# Tuning a minibinder against a bacterial carrier domain-containing protein

The target, a bacterial carrier domain-containing protein or one domain of it: MQRRERIGALIAAAIAELNLQRGPGEQLAGGPETPLFAADGPLDSLGLVNLIADLEGRLEAEFGTWINLADEDLLAGGESPFRNAGALAAYIDGVL

The starting minibinder, 91 residues long: DVEEYRKEVPDPDGFYRQIILVEREGDSRIANVYFEYFRRDPDTGEPTLEKRRVFRLEFDAEEVDVDAIIERLQSDFERLARKAIARKAAQ

This is the structural model for those sequences.
């Protein structure tokens, strides 16, 4: 399995964890196009923090080297790696 | 001035810690959120910082409810730390 696909699977698992705290009408699919933190997206700032904290633990278990996904400005405009699951997978793949 | 909030969750080999530092910056409130793991030396008990993640969150100062933010962050931290402990135990 390619590294990008392994990262996507870990993101999907982290999304499944988020879904435990979300109602039936608010479940996130978990595939690459799944919106995350964006304007009108399903996650607020705190949801994003929780996703990242959970995902960091999963990434370290899988790859042994991932330490920090912190973004200095999680609320900044522009093209965020947190806008959807695919963008996040690409970002992580590029910084490993 | 910086407001500081702390919570720790014990682990068999150390502990997880969350620190939230809240300050005002112009028309914004800034929360710097630290997620940390400390491993205790099995012989001396001395904690050593092993992992740290820092997030900077920015809120509109006139709209933010800081108490609600802290409660949510601390509650979610405790749940996620317990899940991480459970994953380690299952390995």
């Amino acid at each position: 399995m390619q590294r990008r696909e392994r990262i996507g699977a870990l993101i999907a698992a982290a999304i499944a964890e988020l879904n435990l705290q979300r109602g039936p009408g608010e479940q996130l699919a978990g595939g690459p196009e799944t919106p995350l933190f964006a304007a009108d997206g399903p996650l607020d700032s705190l949801g994003l923090v929780n996703l990242i904290a959970d995902l960091e633990g999963r990434l370290e278990a899988e790859f042994g080297t991932w330490i920090n996904l912190a973004d200095e400005d999680l609320l900044a405009g522009g093209e965020s790696p947190f806008r959807n699951a695919g963008a996040l997978a690409a970002y992580i793949d590029g910084v490993l | 001035d910086v407001e500081e909030y702390r919570k720790e969750v014990p682990d068999p080999d150390g502990f997880y810690r969350q620190i939230i530092l809240v300050e005002r910056e112009g028309d914004s409130r800034i929360a710097n959120v630290y997620f940390e793991y400390f491993r205790r030396d099995p012989d001396t008990g001395e904690p050593t910082l092993e992992k740290r993640r820092v997030f900077r969150l920015e809120f509109d100062a006139e709209e933010v409810d800081v108490d609600a933010i802290i409660e949510r962050l601390q509650s979610d931290f405790e749940r996620l730390a317990r899940k991480a402990i459970a994953r380690k135990a299952a390995q």

The target's site is mostly helical, with hydrophobic L46, V49, I52 and A53 beside polar N50 and acidic E17, D44, D54, E56 and E60. The binder meets it with a helix and its third and fourth strands.

All structures and binding effects here come from calculation rather than experiment. Each mutant is compared with the template, the best design so far.

## K83Y

K83, on the binder's helix, forms a salt bridge with target E17. What does tyrosine do here?

Prediction: The mutant is a poorer predicted binder and cannot be placed reliably on the target. Losing the positive charge is a likely cause.

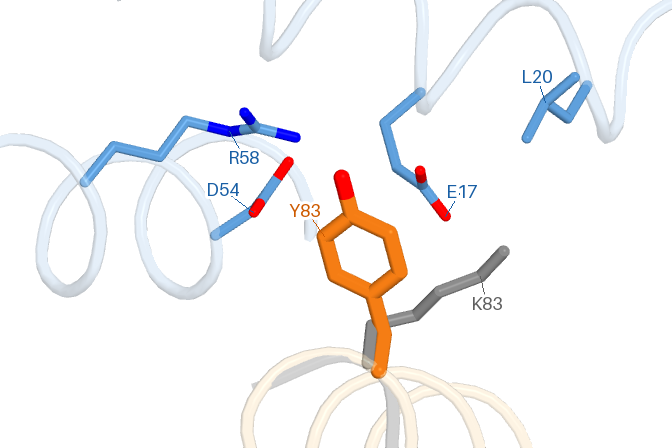
K83Y overlaid on the template's pose, with the old side chain gray, the new one orange, and target E17, L20, D54 and R58 blue. In every panel, a dashed line is a polar contact in that particular model; a bond that most other predictions lack is treated as absent in the text.

## F55I

F55, on the binder's fourth strand, rests against target V49, I52 and A70. How does isoleucine compare?

Prediction: Computed binding is about the same, so the template stays. Isoleucine reaches the same residues, suggesting that these contacts need no aromatic ring.

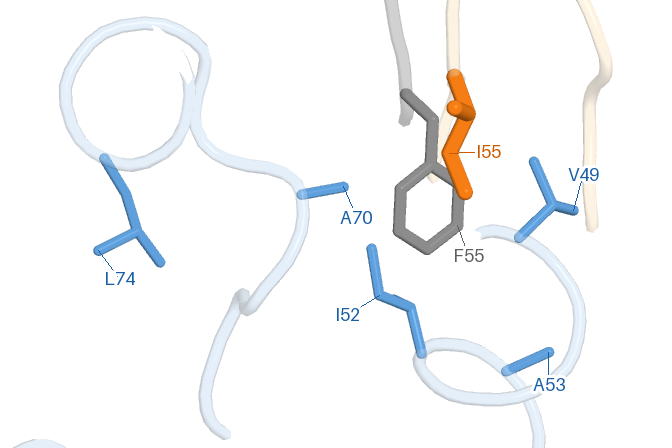
F55I beside target V49, I52, A53, A70 and L74.

## R72Q

On the binder's helix, R72 pairs with target D44 and leans on L46. Does its charge matter?

Prediction: There is no clear predicted gain or loss. Glutamine keeps the L46 contact and gives up the salt bridge, which apparently contributes little.

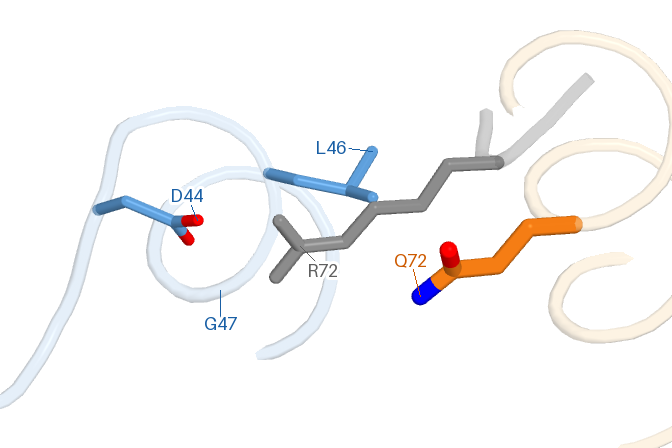
R72Q with target D44, L46 and G47.

## K83R

What if arginine replaces the binder lysine that pairs with target E17?

Prediction: Modelled binding holds level, and lysine stays. Arginine preserves both the contact and the salt bridge, so either positive side chain seems to serve.

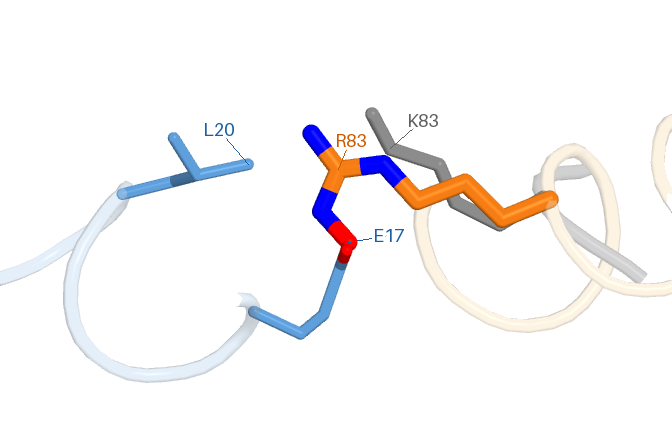
K83R near target E17 and L20.

## L80N

L80, on the binder's helix, lies against target N50 and D54. How does a polar residue of similar size fare?

Prediction: This is a large predicted gain, and L80N enters the template. Asparagine hydrogen-bonds to N50 and still touches D54; an amide probably suits these polar neighbours better than leucine does. Among other shifts, binder K83 gains a salt bridge to D54, while binder D76 loses its hydrogen bond to N50.

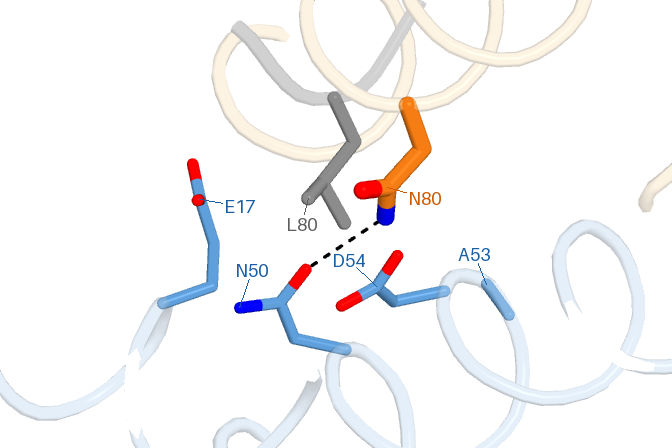
L80N among target E17, N50, A53 and D54.

## F55H/R79E

Binder F55 contacts target V49, I52 and A70, while R79, on the binder's helix, only grazes target E17 and Q21. What comes of a smaller, more polar ring together with a reversed charge?

Prediction: The pair is predicted to improve binding, and both changes carry forward. H55 keeps the same partners, while E79 sits near the like charge of E17. Binder R53 now reaches target I52, and binder N80 reaches target A53. This mutant alone cannot show which change helps.

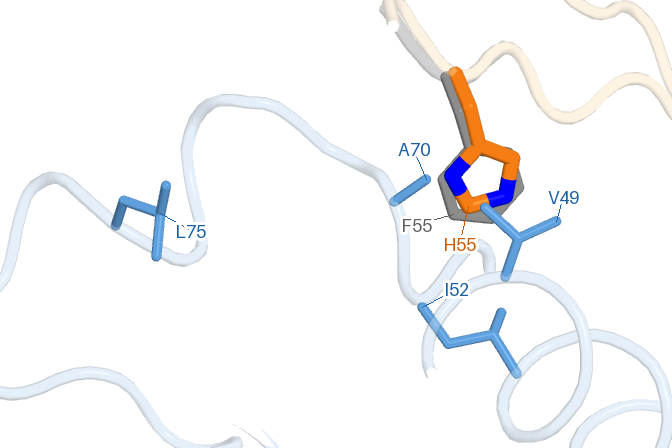
F55H with target V49, I52, A70 and L75.

## R53S

From the binder's fourth strand, R53 stretches across target I52, A53, W66, N68 and A70 and forms a salt bridge with E56. What happens with a short serine?

Prediction: The mutant is a far poorer predicted binder. Serine hydrogen-bonds to E56 and touches W66, which probably cannot replace arginine's charge and broad coverage.

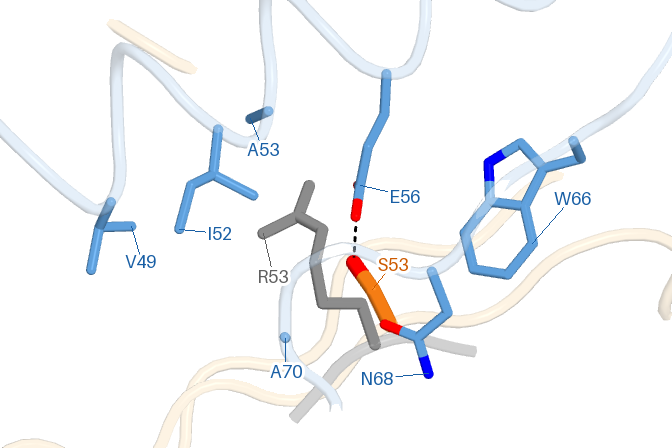
R53S facing target I52, A53, E56, W66, N68 and A70.

## H55F

Binder H55 sits against target V49, I52 and A70. What if phenylalanine returns while binder E79 stays?

Prediction: A large predicted loss follows, pointing to histidine as the useful half of the earlier pair. Phenylalanine keeps those contacts and adds target L74, but binder R53 loses touch with I52. Histidine may let that arginine settle better, though the contacts do not fully explain so large an effect.

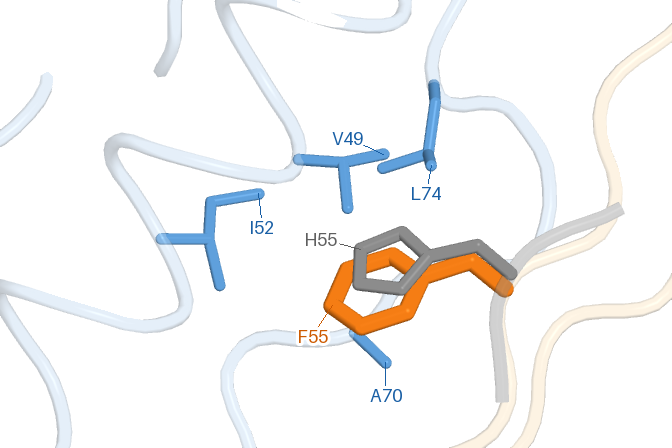
H55F beside target V49, I52, A70 and L74.

## F35Q

F35, on the binder's third strand, touches target V49. Does swapping it for glutamine make a difference?

Prediction: Expected binding hardly moves, and F35 stays. Glutamine only brushes V49. Elsewhere, binder D76 regains its hydrogen bond to target N50 and binder R72 loses its bridge to target D44, so small effects may cancel.

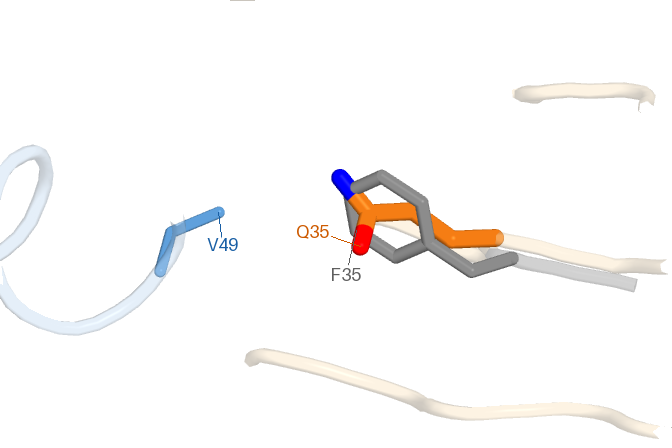
F35Q next to target V49.

## R53F

Binder R53 covers the target surface around I52 and A70 and pairs with E56. How does a large, uncharged ring compare?

Prediction: Phenylalanine is predicted to impair binding severely, and no dependable arrangement of the complex emerges. Together with the serine result, this suggests a need for arginine's charge and flexible reach, beyond mere bulk.

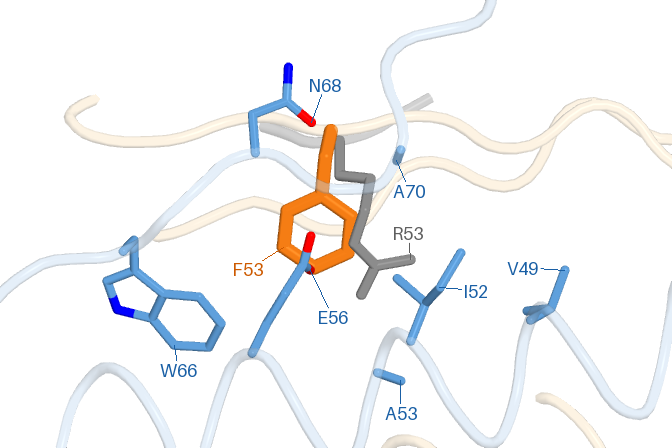
R53F with target I52, A53, E56, W66, N68 and A70.

## K83A

In the current template, binder K83 still bridges to target E17. What does trimming it to alanine do?

Prediction: The predicted loss is large, and the binder's placement becomes uncertain. With arginine tolerated but tyrosine and alanine disfavored, positive charge looks like the requirement here.

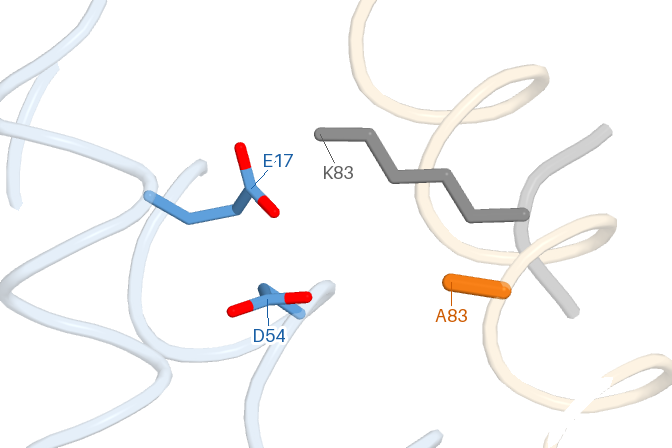
K83A near target E17 and D54.

## R53N/R72F

Binder R53 pairs with target E56, and binder R72 with target D44 while touching L46. What if they become asparagine and phenylalanine?

Prediction: The result is a much poorer predicted binder, with no trustworthy pose to inspect. Earlier mutants make the loss of R53 the likelier cause, but R72F has not been tested alone.

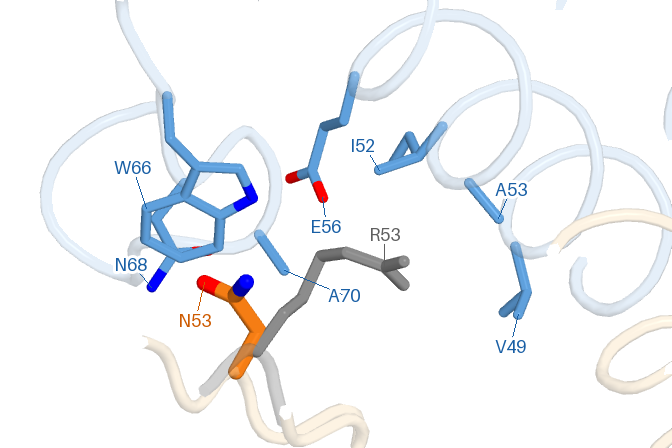
R53N overlaid on the template's pose, with target I52, A53, E56, W66, N68 and A70.

## E79R

Binder E79 lies close to target E17, another acid. What follows from restoring arginine?

Prediction: The mutant is a better predicted binder and becomes the template. R79 makes only glancing contact with target Q21, so the benefit probably comes from relieving repulsion on an acidic surface.

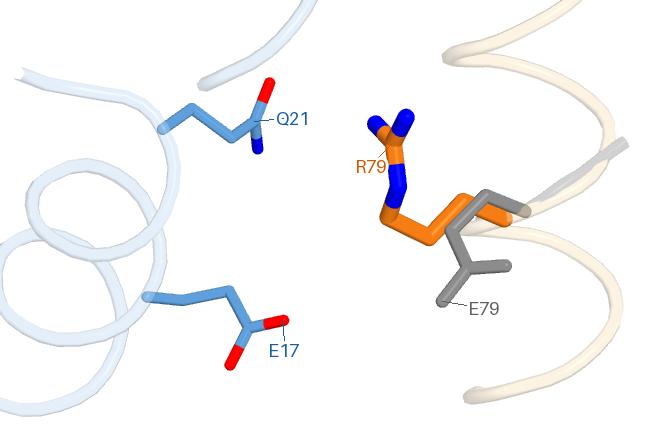
E79R beside target E17 and Q21.

## R79Q/N80L

Binder R79 skims target Q21, while binder N80 hydrogen-bonds to target N50 and touches A53 and D54. How do glutamine and leucine fare in their places?

Prediction: Together they are predicted to impair binding greatly, leaving no reliable pose. Losing the N80 amide would fit the earlier L80N result, although R79Q may contribute.

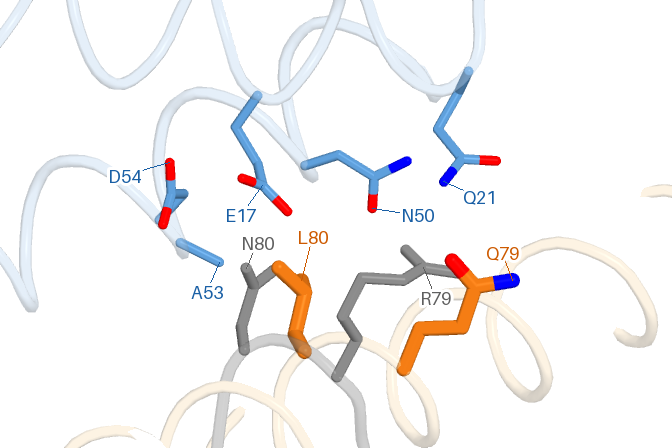
R79Q/N80L among target E17, Q21, N50, A53 and D54.

## D76Q

D76, on the binder's helix, rests against target N50. What does a longer, neutral glutamine bring?

Prediction: It brings a large predicted loss. Q76 makes new hydrogen bonds to target E17 and Q21, but binder N80 loses its hydrogen bond to N50 and its contact with target A53. The new bonds seem to come at the expense of more valuable interactions.

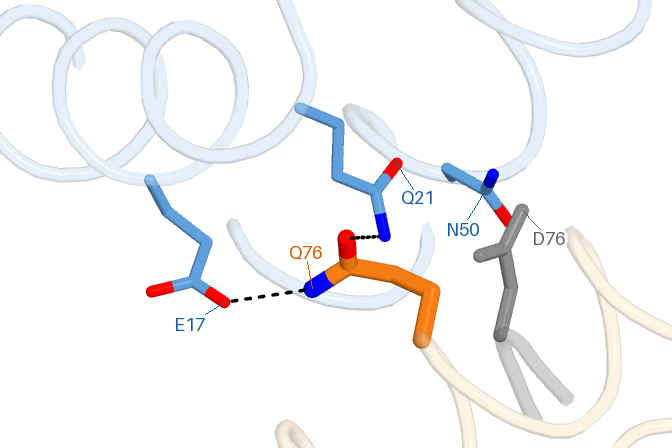
D76Q with target E17, Q21 and N50.

## K51R

K51, on the binder's fourth strand, pairs with target E60 and touches W66. Does arginine behave differently?

Prediction: Computed binding is essentially unchanged, so lysine stays. Arginine makes the same contacts, suggesting that the two are interchangeable here.

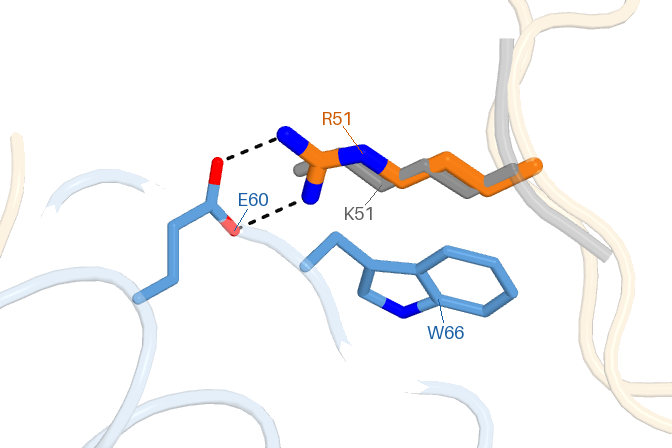
K51R next to target E60 and W66.

## What this target wants

The best design carries F55H/L80N and is a far better predicted binder than the start, with a confidently modelled interface.

Its sequence: DVEEYRKEVPDPDGFYRQIILVEREGDSRIANVYFEYFRRDPDTGEPTLEKRRVHRLEFDAEEVDVDAIIERLQSDFERNARKAIARKAAQ

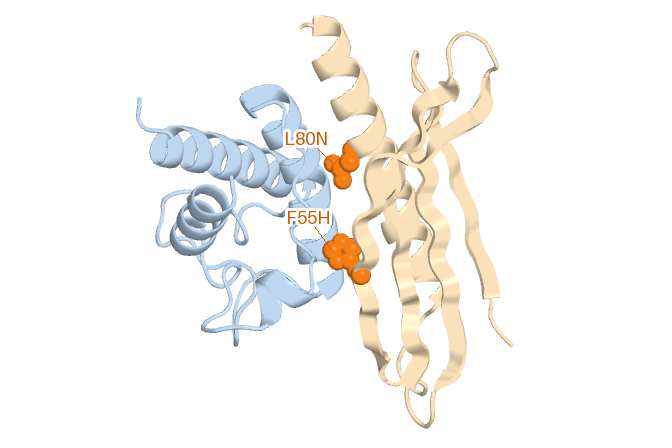
The final complex, with the target pale blue, the binder pale orange, and the changed side chains H55 and N80 as orange spheres.

The predictions favor an interface built on four binder positions. Asparagine at 80 hydrogen-bonds to target N50. Histidine at 55 lies against target V49 and I52 and, with N80 present, outperforms phenylalanine despite the hydrophobic surroundings. Arginine at 53 covers a broad patch and pairs with target E56. Lysine or arginine at 83 supplies a positive charge for target E17.

Around them, binder L57 covers target V49, and binder I69 and L73 cover target L46, though these positions are untested. The binder changes F35Q, K51R and R72Q each appear tolerated.

The predictions argue against replacing R53, removing the charge at 83, returning leucine to 80, or placing an acid at 79. They also disfavor glutamine at 76, whose extra hydrogen bonds come with the loss of the one between binder N80 and target N50.